Engineer: An arginine on one strand of the target sits between the binder's N-terminal loop and its third helix, with acidic partners in each. The target is a bacterial periplasmic or secreted lipoprotein, and the design is a 71-residue minibinder.

Target sequence: MGTIPVLKPSEVSAILERLGFAVTRQRGSHKQFRHPDGRGTTVPFHKGRDISPILLRQIAHDISMNIEDFLSHKK

Starting binder: GDEEEEVEDYVEPFHRRREFFEELVKAGEVSPRFIRAFEKIEEKVENTRDPDTLEALFDELYDLLAEIEAS

The two are predicted to dock like this:
């Protein structure tokens, strides 16, 4: 039984990039990630504020992945 | 145009975020008091086409999720 971690925004970005997403737009502290297949999500990059498990689940949902598959790309 | 494309960068993910929120409610992970807060954010998203306002609303959504997680 896996526990969903807290990740730094840079770690979330690395997962998204490994999945084929790229930053296409930035507004304020949010970066917009887009995949060539049309999927997209936005990730907050607030200084000193990590990405909690619930936001990770939301991000995975944005791109039509279950959280376990999403996290399997951390490495 | 380009403004519609930038607005869609927020509106499209928001539909999925509403679905996610509803799944959390159904699973019993969200106290009913947070439902009204989400609905207020949703109403504002549906009534603006300003990307700066949409970005701020996504921060409000993140703050709401943090409150839910901490509750």
């Amino acid at each position: 039984m896996g526990t969903i971690p807290v990740l730094k925004p840079s770690e979330v970005s690395a997962i998204l990039e490994r999945l084929g997403f790229a930053v296409t737009r930035q507004r304020g502290s949010h970066k917009q990630f887009r995949h060539p297949d049309g999927r997209g999500t936005t990730v907050p990059f607030h200084k000193g504020r990590d990405i909690s498990p619930i936001l990770l689940r939301q991000i995975a949902h944005d791109i039509s992945m279950n959280i376990e598959d999403f996290l399997s790309h951390k490495k | 145009g380009d403004e519609e494309e930038e607005v869609e960068d927020y509106v499209e993910p928001f539909h999925r975020r509403r679905e996610f929120f509803e799944e959390l409610v159904k699973a019993g992970e969200v106290s009913p008091r947070f439902i009204r807060a989400f609905e207020k954010i949703e109403e504002k998203v549906e009534n603006t086409r300003d990307p700066d306002t949409l970005e701020a609303l996504f921060d409000e959504l993140y703050d709401l999720l943090a409150e839910i997680e901490a509750s």

Analyst: That arginine is target R27. All structures and outcomes here are computed predictions, not measurements.

Engineer: What does R16A/E19M do in binder helix 1?

Analyst: Predicted affinity falls. Binder R16 hydrogen-bonds to target H61 and D62 and rests against D62, whereas alanine only grazes H61. E19 has little contact to lose, so the shortened arginine is the likelier cause, though the pair does not isolate it. The starting design remains the current lead.

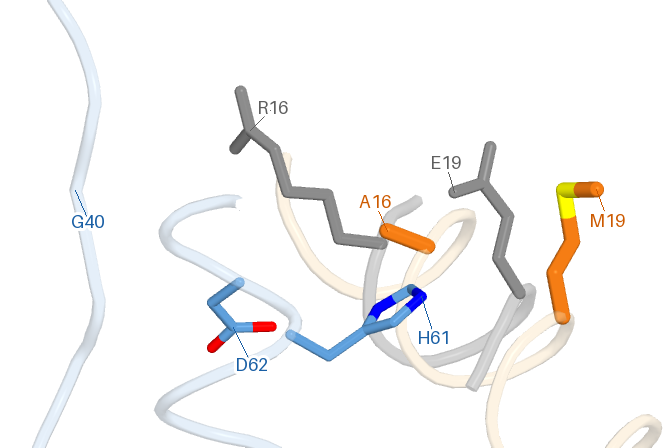
R16A/E19M near target G40, H61 and D62, with old side chains gray, new ones orange and target residues blue. Each close-up shows one of several predicted models, with close polar atoms joined by dashes; a bond that most other predictions lack is treated as absent in the text.

Engineer: And A66F, in helix 3?

Analyst: Predicted affinity is about the same. Alanine skims target R49, and phenylalanine merely skims target I54. The ring apparently finds little surface to cover, and the mutation is not kept.

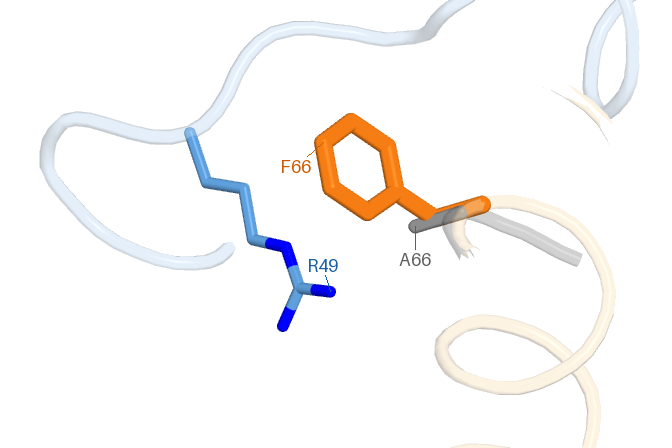
A66F beside target R49.

Engineer: How does D59L/E69S fare, on the same helix?

Analyst: It gives a large predicted loss. Leucine still touches target H30 but cannot reproduce the aspartate's hydrogen bonds to H30 and H46. Serine gives up the glutamate's packing against target P53 and I54, and its hydrogen bonds to S52 and the I54 backbone. Either mutation could be responsible.

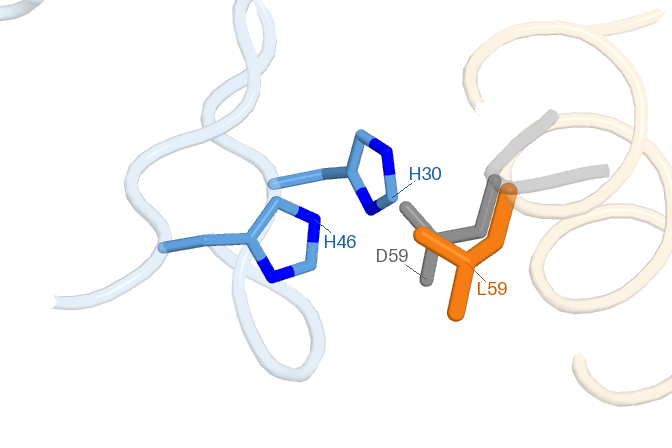
D59L with target H30 and H46.

Engineer: What about E19Q/L24Y, in helix 1?

Analyst: Predicted affinity falls sharply. Position 19 stays marginal. Tyrosine keeps the leucine's contact with target I54 and hydrogen-bonds to target R57, but binder E29 loses its salt bridge to that arginine, and binder R16 loses its hydrogen bonds. The larger ring may displace better interactions than it supplies.

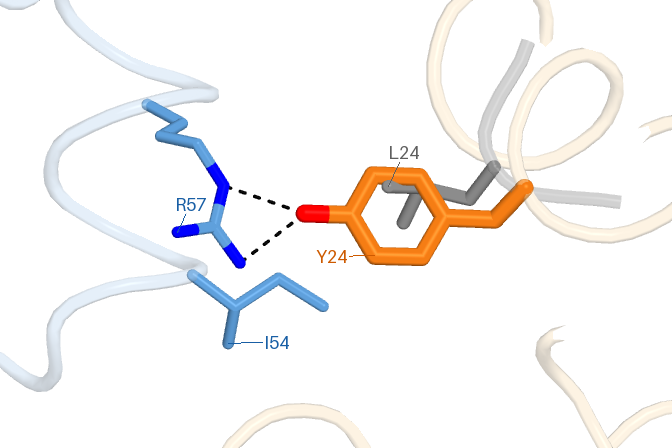
L24Y with target I54 and R57.

Engineer: What happens with E69K alone?

Analyst: It is expected to reduce affinity greatly. Lysine still lies against target P53 but loses the I54 packing and the hydrogen bonds to S52 and the I54 backbone. A carboxylate can accept bonds from exposed backbone amides where a helix begins, and lysine cannot, which plausibly explains the result.

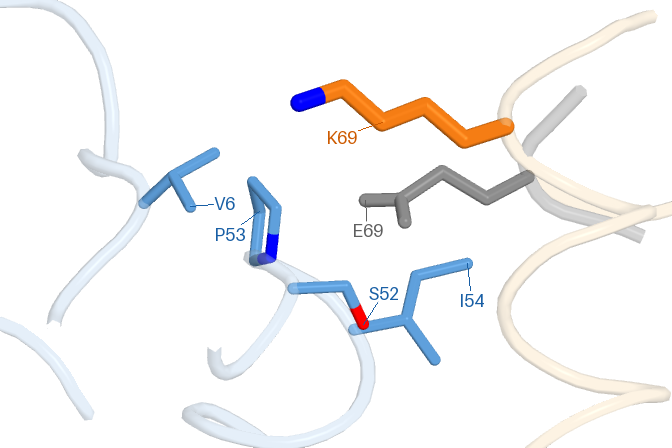
E69K with target V6, S52, P53 and I54.

Engineer: And the loop mutations E5Y/E29L?

Analyst: The predicted loss is large. Tyrosine, like the glutamate before it, only brushes target R25. Leucine forfeits the salt bridge to target R57 and finds no lasting replacement, while binder Y62 loses its bond to the backbone of target D50. The missing charge pair is a reasonable suspect.

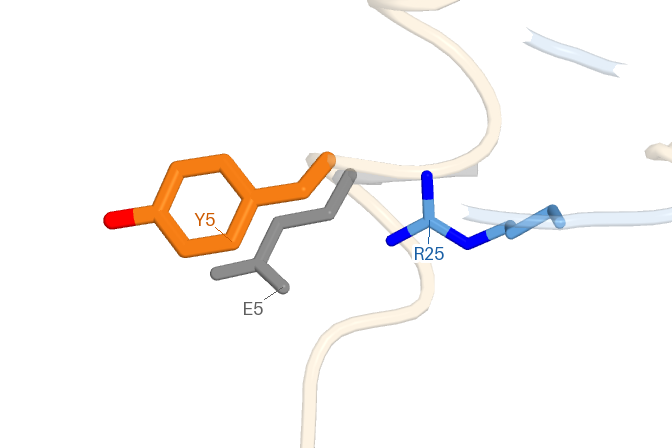
E5Y beside target R25.

Engineer: What comes of D9Y/P51W, in helices 1 and 3?

Analyst: Predicted affinity drops steeply. Tyrosine hydrogen-bonds to target R34 but lacks the charge for the aspartate's salt bridges to R25 and R34. Tryptophan lies against target R27 as proline does, yet binder D52 loses its salt bridge there. This basic patch seems to prefer acidic partners.

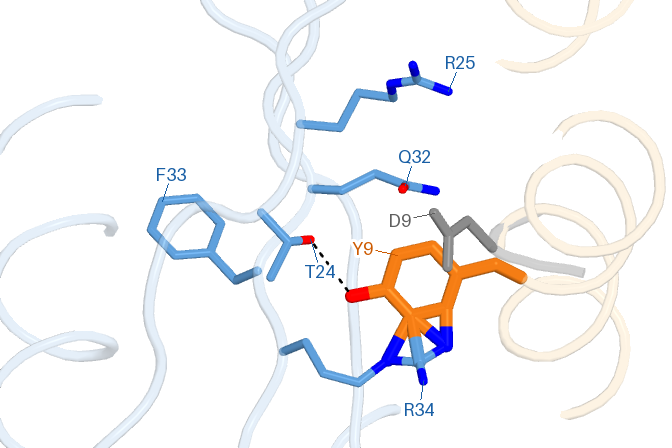
D9Y among target T24, R25, Q32, F33 and R34.

Engineer: How about E6H/L65E?

Analyst: This mutant is expected to reduce affinity substantially, so the starting design is still the current lead. In the N-terminal loop, histidine drops the salt bridge to target R27, although binder E3 picks one up. In helix 3, E65 hydrogen-bonds to target Q58 but replaces leucine with a charge against nonpolar target I54, which may be costly.

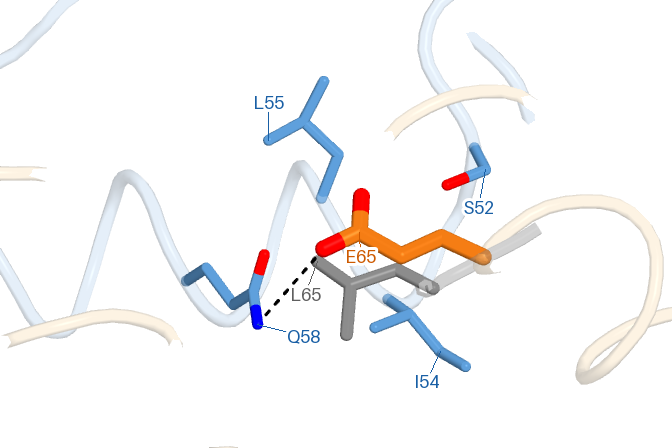
L65E with target S52, I54, L55 and Q58.

Engineer: What does E5L/A66E do?

Analyst: Predicted affinity rises, and this mutant becomes the current lead. Where glutamate hardly reaches the target, L5 nestles against R25, Q26, R27 and Q32, and the backbones of binder L5 and E3 hydrogen-bond to that of target Q26. E66 adds what alanine cannot: a salt bridge to target R49 and a hydrogen bond to S52. Both sites look helpful, so the credit cannot be divided.

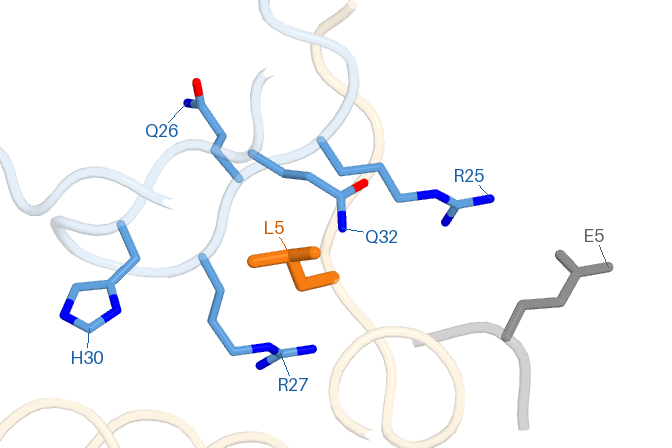
E5L with target R25, Q26, R27, H30 and Q32, the old binder superimposed on the new pose.

Engineer: On that background, what about Y62F/E69R in helix 3?

Analyst: A large predicted loss follows. Phenylalanine retains contact with target P44 and L55 but loses R49 and, lacking a hydroxyl, the bond to the D50 backbone. R69 lets go of target P53 and I54, and binder E66 loses its salt bridge. Given E69K, the charge reversal could account for much of this.

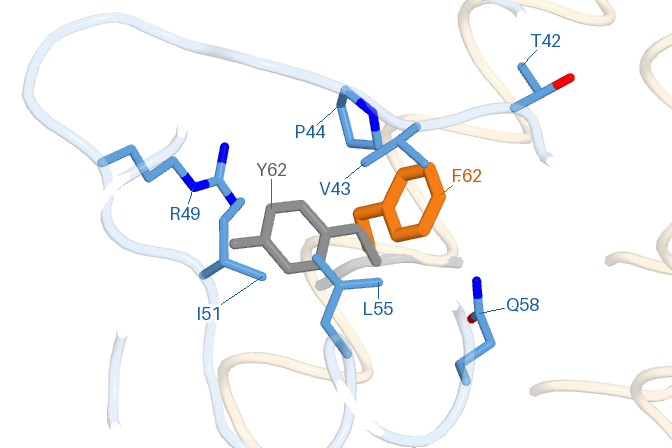
Y62F among target residues including T42, P44, R49 and L55.

Engineer: And R17T, in helix 1?

Analyst: It is expected to enhance affinity and joins the current lead. Arginine leans on target Q58 and forms a salt bridge with D62, while threonine simply hydrogen-bonds to Q58. Binder Y62 also trades its contacts with target R49 and D50 for H30. A smaller residue may let the helices settle differently, but the contacts do not clearly explain the gain.

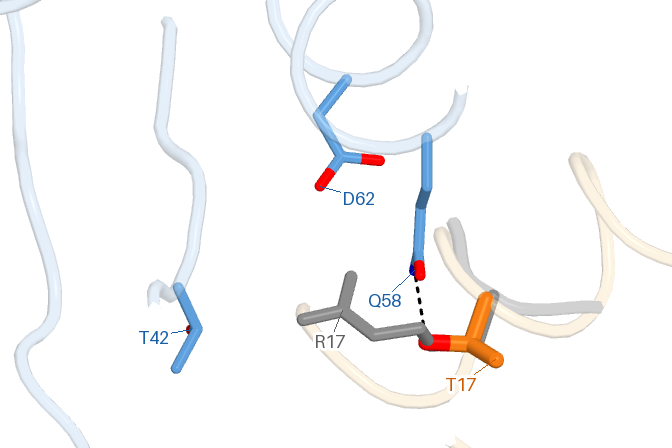
R17T with target T42, Q58 and D62.

Engineer: What does D2E do, near the N-terminus?

Analyst: It leaves predicted affinity essentially unchanged. The longer acid reaches target Q26, where aspartate has no stable partner, but that contact seems to add little. D2 stays.

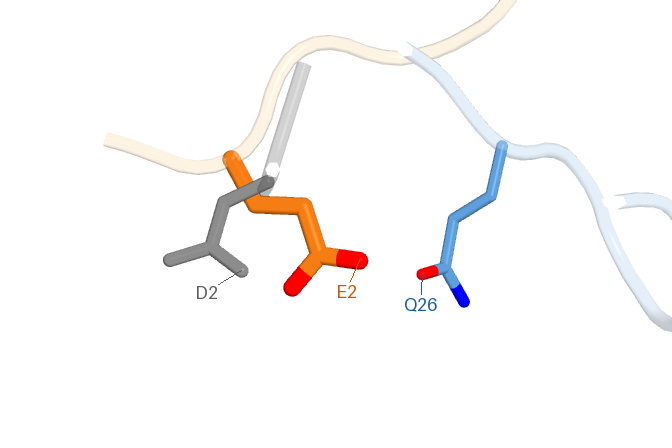
D2E beside target Q26.

Engineer: How does L24Q/E55Q compare with the current lead?

Analyst: It brings a predicted loss. Q24 hydrogen-bonds to target R57, which leucine only grazes, and binder E29 loses its salt bridge, echoing the mutant containing L24Y. In helix 3, Q55 stays against target R27 and H30 but loses its charge and the bond to the S29 backbone. Either change may matter.

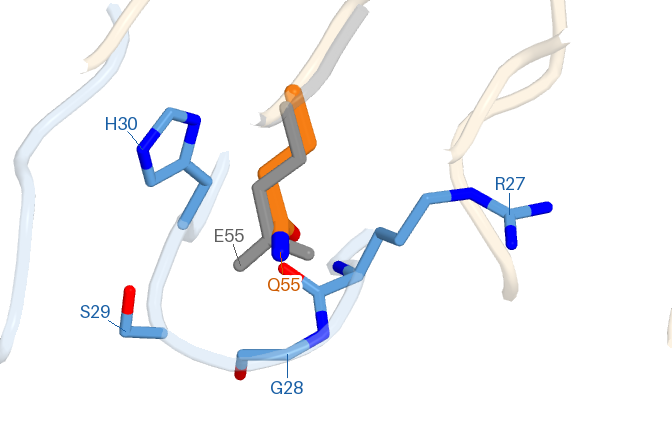
E55Q with target R27, G28, S29 and H30.

Engineer: And G1I/D52E?

Analyst: Predicted affinity falls. The terminal glycine's backbone bond to target V23 disappears with isoleucine, and the longer acid in helix 3 loses the salt bridge to target R27. Binder E3 and E4 also shed contacts, suggesting that the loop sits less well along the target strand.

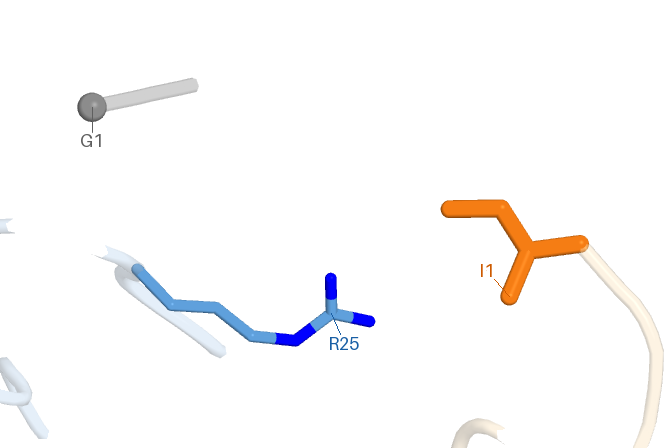
G1I near target R25, with the old binder overlaid on the new pose.

Engineer: What about E3Y/E69F?

Analyst: That pair is expected to reduce affinity. Y3 preserves the loop's backbone bond to target Q26 but gives up the salt bridge to R25. F69 covers target P53 and I54 without bonding to the I54 backbone, and binder E66 loses its salt bridge. Packing alone seems a poor substitute for these polar contacts.

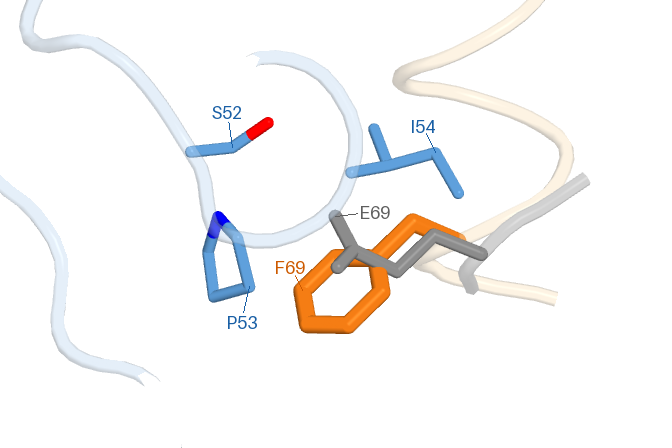
E69F with target S52, P53 and I54.

Engineer: What is the result for E4Q/E23L?

Analyst: Predicted affinity holds roughly steady, and neither mutation is carried forward. In the loop, glutamine turns a salt bridge with target R27 into a hydrogen bond. In helix 1, leucine rests on target H61, which glutamate scarcely meets. The effects could be small or could cancel.

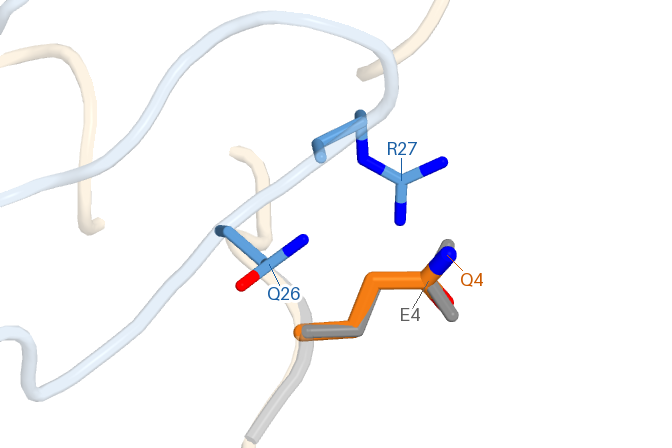
E4Q with target Q26 and R27.

Engineer: And P13A/E55D?

Analyst: This is a predicted gain, and the mutant becomes the current lead. D55 stays against target R27 and H30, exchanging a hydrogen bond to the S29 backbone for one to H30. Position 13 makes little contact either way, but replacing proline may steady helix 1. Their contributions are not separated.

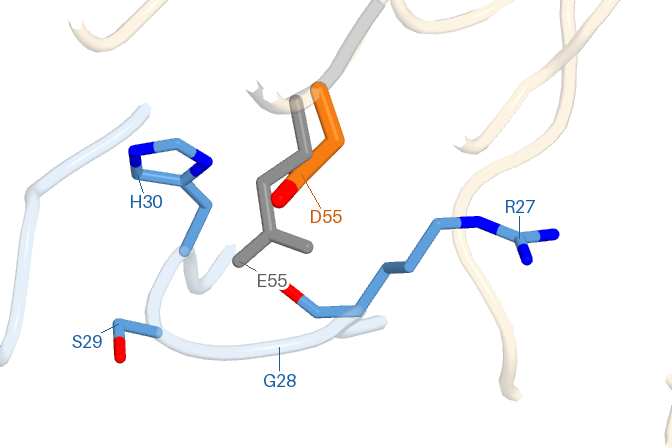
E55D with target R27, G28, S29 and H30.

Engineer: What does L5Q/D55W do?

Analyst: Predicted affinity falls. Tryptophan extends its contact to target Q32 and T42 but loses the hydrogen bond to H30. Of the leucine's partners, Q5 keeps only target R25, and binder E3 and E4 come away from target Q26 and R27. The loop plausibly depends on a nonpolar anchor, though the tryptophan may contribute to the loss.

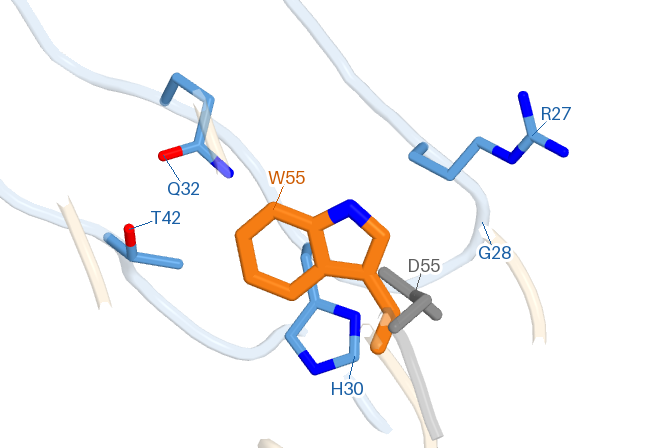
D55W with target R27, G28, H30, Q32 and T42.

Engineer: Which design is best overall?

Analyst: The one carrying E5L/P13A/R17T/E55D/A66E. It shows a large predicted gain over the start, and its interface is modelled with confidence.

Final binder: GDEELEVEDYVEAFHRTREFFEELVKAGEVSPRFIRAFEKIEEKVENTRDPDTLDALFDELYDLLEEIEAS

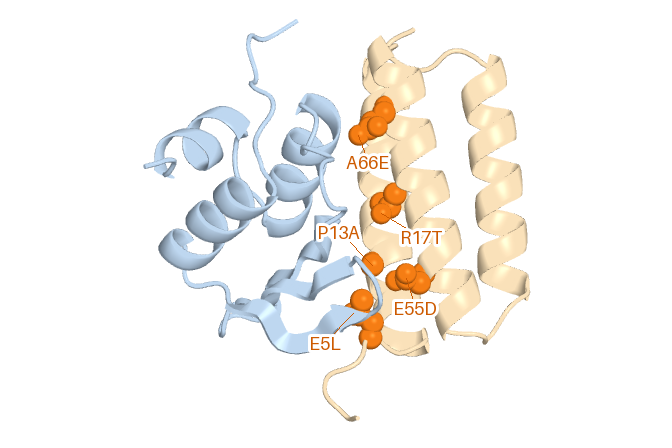
The whole final complex, with the target pale blue, the binder pale orange and side chains that differ from the start as orange spheres.

Engineer: So what does this target want from a binder?

Analyst: The predictions favor nonpolar anchors surrounded by well-placed acids. Binder L5 lies on the target strands, with the loop's backbone bonded to target Q26. Around it, binder E4, E6 and D52 pair with target R27, binder D9 with target R25, and binder E12 with target R34.

Along helix 3, they favor aspartates at 55 and 59, which hydrogen-bond to target H30, and acids at 63 and 66 facing target R49. Binder F20, Y62 and L65 cover the surface around target I54 and L55, although F20 is never varied. The clearest evidence, from single mutations, supports glutamate over lysine at 69, where it bonds to the target I54 backbone, and threonine over arginine at 17.

The predictions disfavor a positive charge at binder position 69. More tentatively, because these mutations come in pairs, they disfavor removing the acids at 9, 29 and 59, charging position 65, replacing leucine with a polar residue at 5, or giving position 24 a side chain that competes with binder E29 for target R57. No mutant that introduces a new aromatic ring brings a predicted gain, so matching charges and hydrogen bonds looks more useful here than adding bulk.